A minibinder against a DUF6968 domain-containing protein

The starting design was a 74-residue minibinder, modelled with its second helix lying against a DUF6968 domain-containing protein from Alphaproteobacteria. All structures and binding outcomes here were computed, and none was measured.

Target sequence: MAVSFVQRTFSVDGAEVTCRFFLPEPEQGGHFQCRYEIAWPEGSRFRKAYAVDEVQALLLAMQMAHAELLSERENNGRQVLWLDQRSLGLPIANSIRDLDPGSSF

Starting design: MRPVIARIDAETTSIVLTDEDGREYRATFPDYTPAELYSPVELRFLAGQAIAEALGAADLRIVEEKPDELRIEI

The two are predicted to dock like this:
């Protein structure tokens, strides 16, 4: 069983969906990867972000997880909330900022 | 504003960016994940990351979205 270092639980159509981020790890060539898991009701999905340092890898993983959650809202019509609000409190990339306009970062 | 075309090549696991001068830049998807496994929102995110890395542009606007192509202004 993998151990995450930070996580957040979302509501997806009323079900609890936990997103877990794992510690960034070094890779060949001096870059870093950051793995994350979203425990969708239909099955957990694991993905990775790669970046030049630990901070960027984690930031990109959070942005990528945010995009994945917003995708379910936009492309599959699921209600995705955090603390009963539509803004998910994750970092948002400029290319998709219109999909979470309440994001502060 | 400068136009950029981002083409998504499902078979090669990458995004190809073409700037206004016709220069091409290639960005491979994380963990070599095939493009078909990403949703439209995820592909938009990945294209934005590729633009930031290749062209240094942080502000961008998506002006047209197709399954295999994004038209972007930076």
């Amino acid at each position: 069983m993998a151990v995450s270092f930070v996580q957040r639980t979302f509501s997806v159509d009323g079900a609890e969906v936990t997103c877990r981020f794992f510690l960034p790890e070094p890779e060949q060539g001096g870059h870093f990867q950051c793995r994350y898991e979203i425990a969708w009701p239909e099955g957990s999905r694991f993905r990775k972000a790669y970046a030049v340092d630990e901070v960027q890898a984690l930031l990109l993983a959070m942005q990528m997880a945010h995009a994945e959650l917003l995708s379910e809202r936009e492309n599959n019509g699921r209600q995705v909330l955090w603390l009963d609000q539509r803004s998910l409190g994750l970092p948002i990339a400029n290319s998709i900022r219109d999909l979470d306009p309440g994001s502060s970062f | 504003m400068r136009p950029v075309i981002a083409r998504i090549d499902a078979e090669t696991t990458s995004i190809v960016l073409t700037d206004e001068d016709g220069r091409e830049y290639r960005a491979t998807f994380p963990d070599y994940t095939p493009a078909e496994l990403y949703s439209p929102v995820e592909l938009r995110f990945l294209a934005g990351q590729a633009i930031a890395e290749a062209l240094g542009a942080a502000d961008l606007r998506i002006v047209e979205e197709k399954p295999d192509e994004l038209r972007i202004e930076i």

From that helix, Val41 and Phe45 rested on a largely nonpolar target surface around Met64 and Ala67, while Arg44 paired with target Asp98. Binder loops reached the target strand at Arg47, Lys48 and Tyr50, and a target loop at Asn94 and Ser95.

Step 1. Leucine was put in place of Phe45, whose ring lay against target Gln63, Met64, Ala67 and Ala93. The substitution seemed to help predicted binding and entered the working design. Leucine kept only Met64 and Ala67. Elsewhere, binder Tyr32 met target Arg47 and binder Glu36 paired with target Arg45, while binder Asp31 and Pro40 lost packing. The gain may have come from this wider rearrangement.

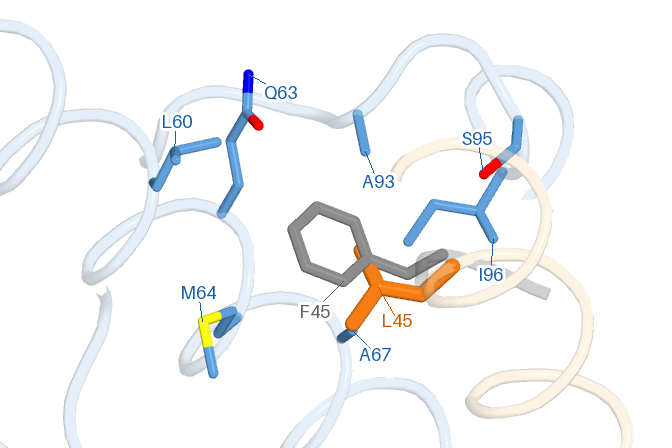
Leucine (orange) in place of Phe45 (gray), with target residues in blue, including Gln63, Met64, Ala67 and Ala93. These views use one predicted model apiece and draw its polar contacts as dashes; the text goes by what most predictions agree on, which may be fewer bonds.

Step 2. Aspartate went in place of Ser39, a loop residue hydrogen-bonded to target Ser71 and Asn75, and histidine in place of Glu42, which grazed target Ala67, Glu68 and Ser71 from the second helix. This sequence was predicted to bind more tightly, and both substitutions were kept. The contacts were unchanged. Removing a negative charge near Glu68 may have helped, as may stronger hydrogen bonds from aspartate, but neither substitution was tried alone.

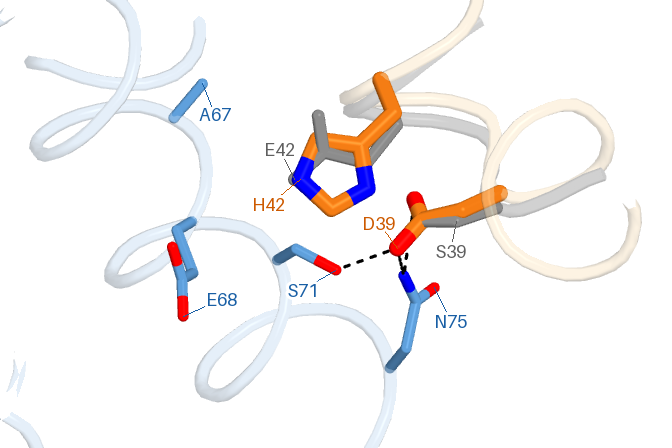
Aspartate and histidine in place of Ser39 and Glu42, with target Ala67, Glu68, Ser71 and Asn75.

Step 3. Valine was tried in place of Ile62, a strand residue that just brushed target Ser95. The computed verdict was worse, and isoleucine stayed. The shorter valine had no steady target contact, though losing so faint a touch hardly explained the result.

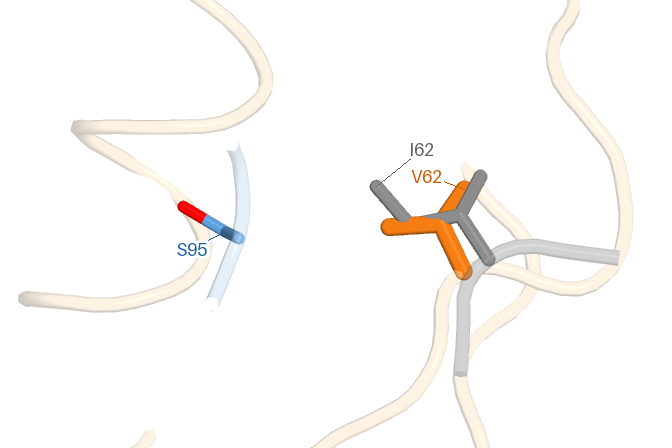
Valine in place of Ile62, with target Ser95.

Step 4. Tyrosine went in place of Glu36, which formed salt bridges from the first helix to target Arg45 and Arg47. This binder was predicted to stick far less well than the working design and was set aside. Tyrosine lay against target Arg47 and Glu68 and hydrogen-bonded to the latter, but both bridges vanished, as did binder Asp31's contacts with target Arg47 and Lys48. A neutral ring was probably a poor exchange for an acid beside two arginines.

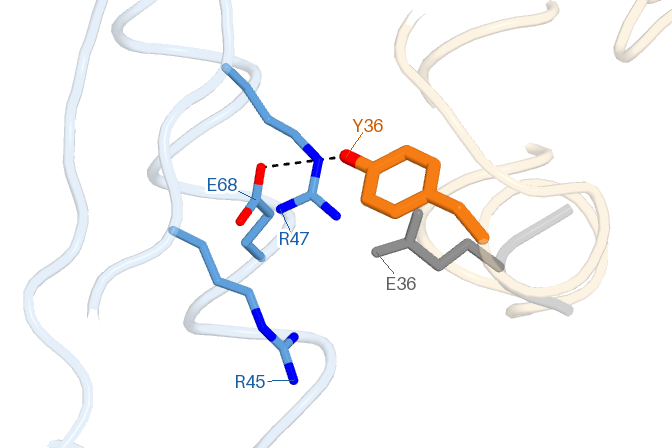
Tyrosine in place of Glu36, with target Arg45, Arg47 and Glu68.

Step 5. The binder was given valine in place of Asp39, the hydrogen-bonding partner of target Ser71 and Asn75. Its modelled grip loosened greatly, so aspartate remained. Valine, whose side chain cannot form hydrogen bonds, only skimmed those residues, and binder Asp31 lost its backbone bond to target Arg47. The missing polar contacts probably contributed.

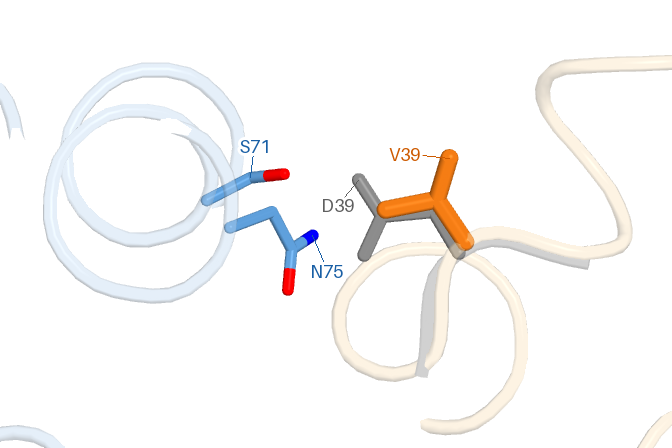
Valine in place of Asp39, with target Ser71 and Asn75.

Step 6. Alanine was put in place of Leu45, which rested on target Met64 and Ala67. This appeared to hurt predicted binding badly and was dropped. Alanine touched only target Ile96, and a new contact between binder Gln49 and target Leu60 did not compensate. A methyl group was probably too small to cover this nonpolar patch.

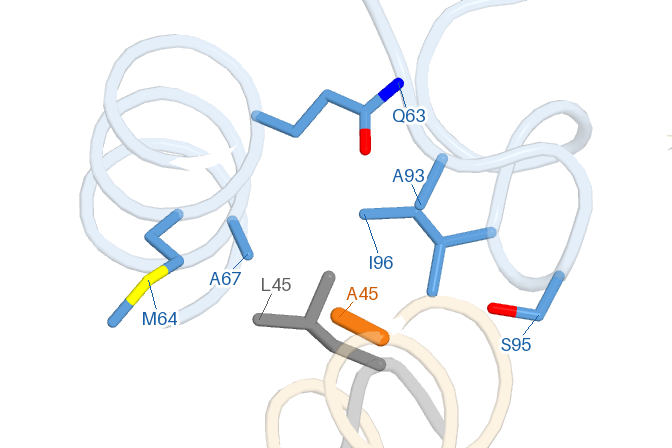
Alanine in place of Leu45, with target Met64, Ala67 and Ile96.

Step 7. Histidine went in place of Asp39, the loop residue bonded to target Ser71 and Asn75. The resulting sequence was computed to bind far more loosely and was not kept. Histidine preserved both hydrogen bonds and leaned on Asn75, while binder Val41 and His42 gained packing, so the contacts did not explain the loss. Aspartate's charge or compact shape may have mattered beyond hydrogen bonding alone.

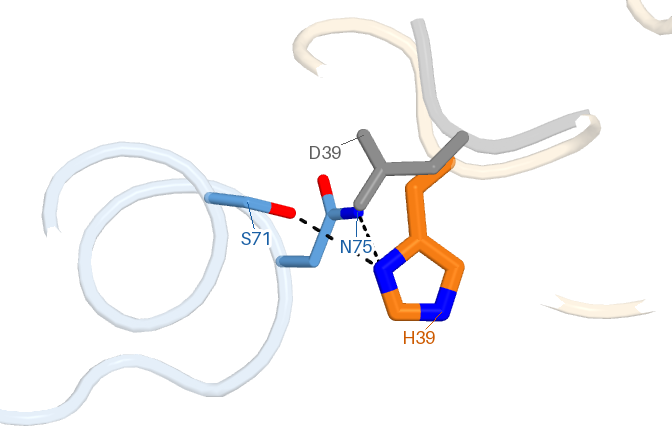
Histidine in place of Asp39, with target Ser71 and Asn75.

Step 8. Phenylalanine was tried in place of Leu43, a second-helix residue with no lasting target contact. The prediction showed essentially no difference, and leucine stayed. The ring did not engage the target either, presumably because this position lay outside the interface.

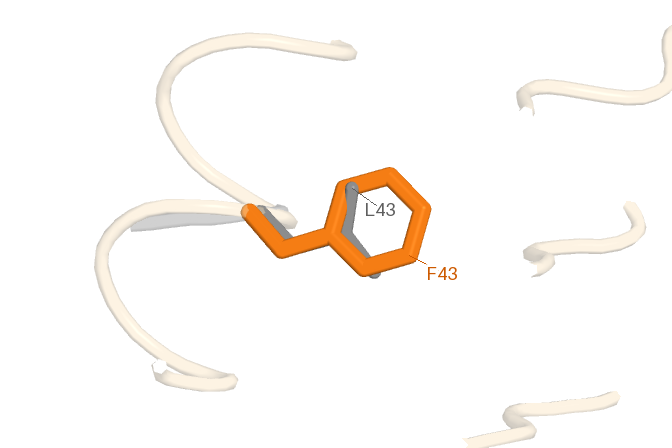
Phenylalanine in place of Leu43, with no target residue near enough to draw.

Step 9. Valine went in place of Gln49, which lightly touched target Leu60 and Met64 from the second helix. This binder was expected to stick about as well as the working design, which was left unchanged. Valine grazed only Leu60, suggesting a peripheral position where neither side chain contributed much.

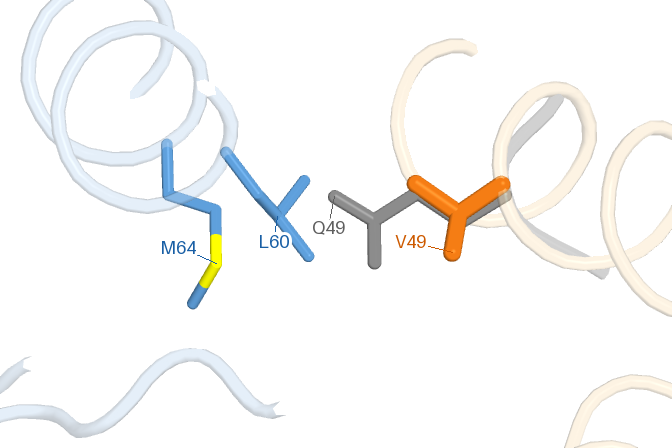
Valine in place of Gln49, with target Leu60 and Met64.

Step 10. The binder received isoleucine in place of Arg44, which made a backbone hydrogen bond to target Ser95, lay on Ile96 and formed a salt bridge with Asp98. Its predicted grip weakened sharply, and arginine was retained. The variant could not be placed reliably, so its contacts were unknown. Loss of the charge pair was a plausible but uncertain cause.

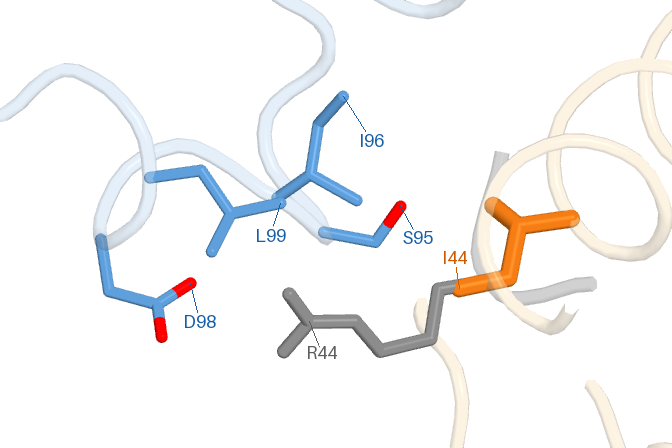
Isoleucine in place of Arg44, with target Ser95, Ile96, Asp98 and Leu99.

Step 11. Isoleucine went in place of Val41, which nestled among target Ala67, Ser71, Glu74, Ile96 and Leu99, and glutamine in place of binder Leu60, a loop residue resting on target Ser95. The pair seemed to hurt predicted binding and was discarded. Isoleucine kept valine's partners, whereas glutamine lost steady contact. Binder His42 and Leu45 gained packing, and Asp31 lost its backbone bond to target Arg47. Crowding at position 41 or the lost loop contact could have been responsible.

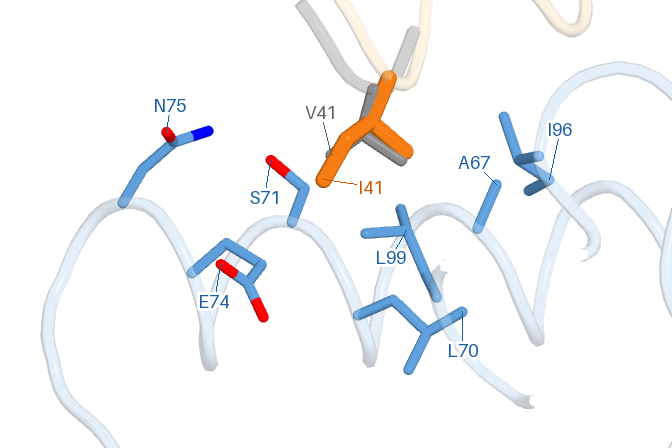
Isoleucine in place of Val41, with target Ala67, Ser71, Glu74, Ile96 and Leu99.

Step 12. Phenylalanine was put back in place of Leu45, which touched target Met64 and Ala67. This sequence was predicted to bind more tightly and became the working design. The ring kept those partners and added target Gln63, Ala93 and Ile96, while binder Val41 reached target Leu70. Broader coverage may have helped, but leucine had been preferred in step 1. The preference therefore possibly depended on the substitutions since made at positions 39 and 42.

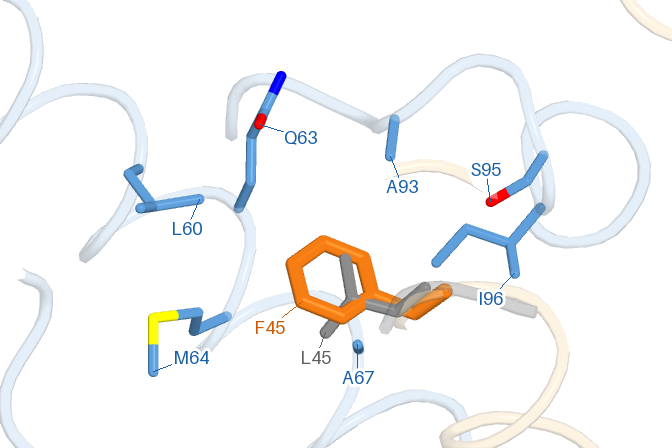
Phenylalanine in place of Leu45, with target Gln63, Met64, Ala67, Ala93 and Ile96.

Step 13. Aspartate was tried in place of Glu36, by then paired with target Arg47 alone. The computed call was about even, and glutamate stayed. The shorter acid kept the salt bridge, suggesting, together with step 4, that charge mattered more than length here.

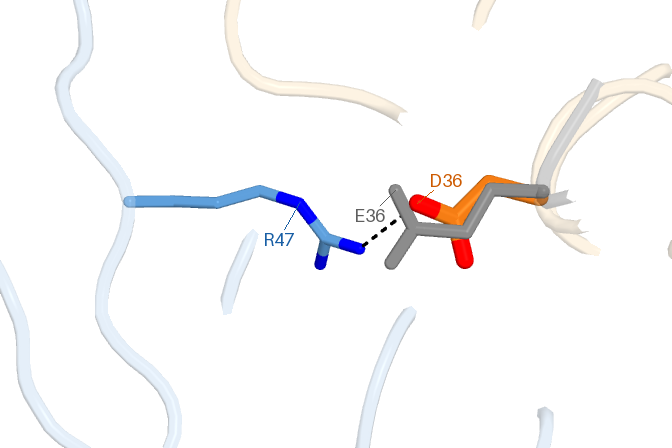
Aspartate in place of Glu36, with target Arg47.

Step 14. Tyrosine went in place of Val41, which sat among target Ala67, Leu70, Ser71, Glu74, Ile96 and Leu99. This binder was modelled as sticking far worse than the working design and was dropped. Tyrosine hydrogen-bonded to the Leu99 backbone but lost Ala67, and binder Phe45 came away from target Ala67 and Ile96. Although binder His42 and Arg44 gained packing, the bulky ring probably disturbed how the helix was seated.

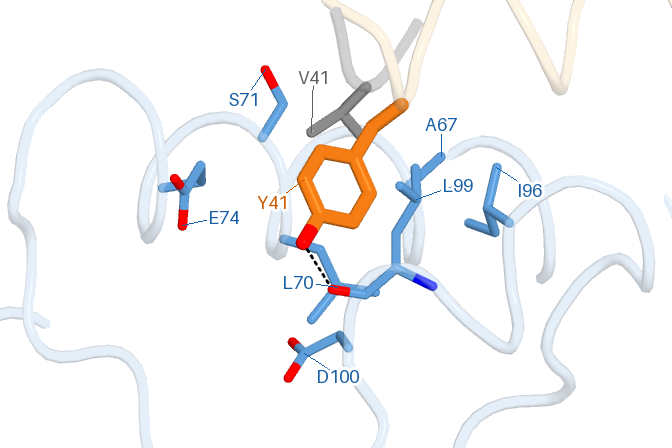
Tyrosine in place of Val41, with target Ala67, Leu70, Ser71, Glu74, Ile96 and Leu99.

Step 15. The binder took valine in place of Phe45, which covered target Gln63, Met64, Ala67, Ala93 and Ile96, and isoleucine in place of Gln49, which skimmed target Leu60, Gln63 and Ala93. Its computed grip loosened greatly, and neither was kept. Valine lost Gln63 and Met64, while isoleucine settled on target Leu60 and Met64. Binder His42 gained contacts, but Asp31, Val41 and Arg44 lost some. Step 6 made the smaller residue at position 45 the likelier cause, though the two effects were not separated.

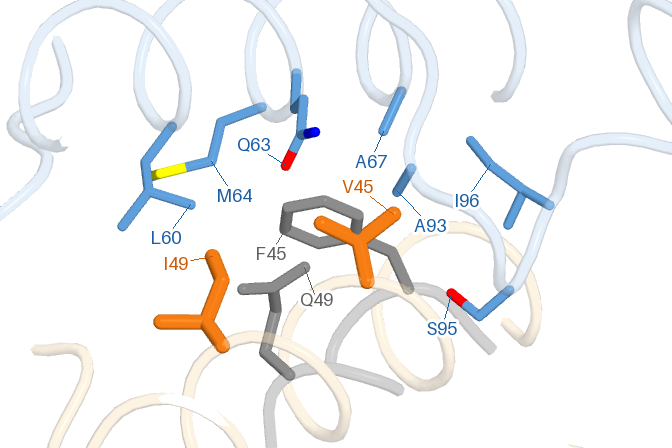
Valine and isoleucine in place of Phe45 and Gln49, with target Leu60, Gln63, Met64, Ala67, Ala93 and Ile96.

Step 16. Threonine was put in place of Arg44, which engaged target Ser95, Ile96 and Asp98. The substitution appeared very damaging to predicted binding, so arginine stayed. Threonine kept a backbone hydrogen bond to Ser95 and touched both Ser95 and Ile96, but lost the salt bridge and arginine's bond to the Ser95 backbone. As with isoleucine, the likely shortfall was in reach and positive charge.

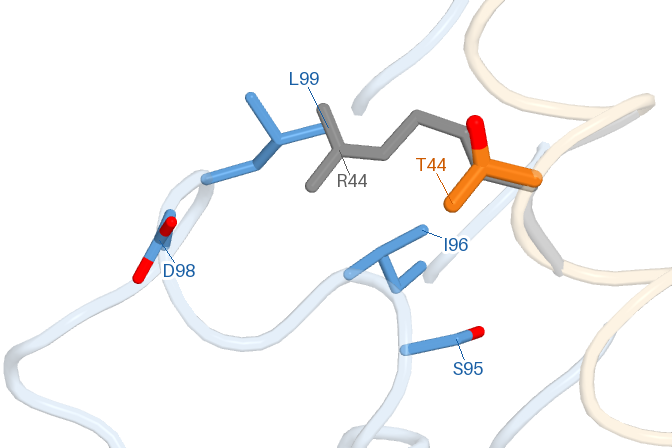
Threonine in place of Arg44, with target Ser95, Ile96, Asp98 and Leu99.

Step 17. Glycine went in place of Ala58, a loop residue whose backbone hydrogen-bonded to target Asn94. This sequence was predicted to bind about as tightly as the working design, and alanine was retained. The bond persisted, presumably because it needed no side chain.

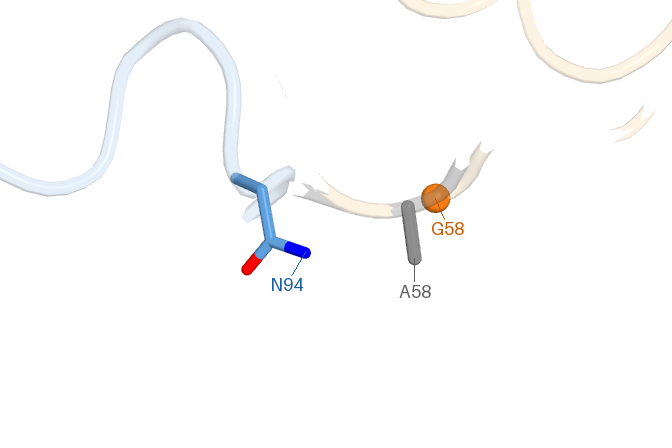
Glycine in place of Ala58, with target Asn94.

The best design was the one from step 12. Its predicted binding was far better than that of the starting design, and its interface was modelled with confidence. With Phe45 restored, it differed from the start only by aspartate in place of Ser39 and histidine in place of Glu42.

Final design: MRPVIARIDAETTSIVLTDEDGREYRATFPDYTPAELYDPVHLRFLAGQAIAEALGAADLRIVEEKPDELRIEI

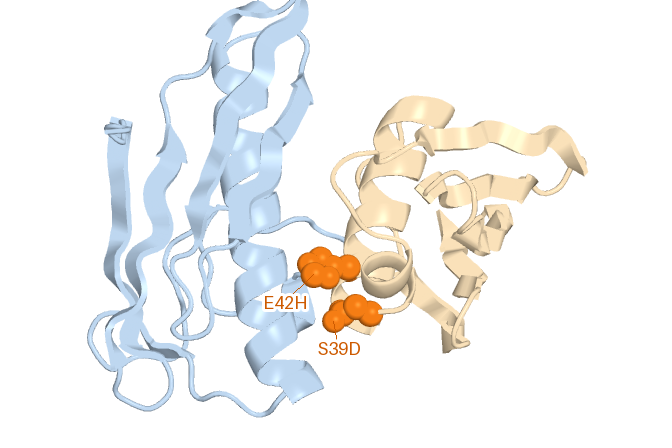
The final complex, with the target pale blue, the binder pale orange and the substituted Asp39 and His42 side chains as orange spheres.

The predictions favored an interface carried by three positions on the binder's second helix. Position 41 suited a compact nonpolar valine between target Ala67, Leu70, Ile96 and Leu99. Position 44 called for a long, positive arginine reaching target Asp98. Position 45 needed a large hydrophobic side chain over target Met64 and Ala67, with phenylalanine preferred once Asp39 and His42 were present.

Around this core, they favored aspartate at 39 facing target Ser71 and Asn75, together with histidine at 42, and either acid at 36 beside target Arg47. The single substitutions at 43, 49 and 58 made little difference. The predictions argued against tyrosine at 36 or 41, valine or histidine at 39, short uncharged residues at 44, small ones at 45, valine at 62, and isoleucine at 41 combined with glutamine at 60.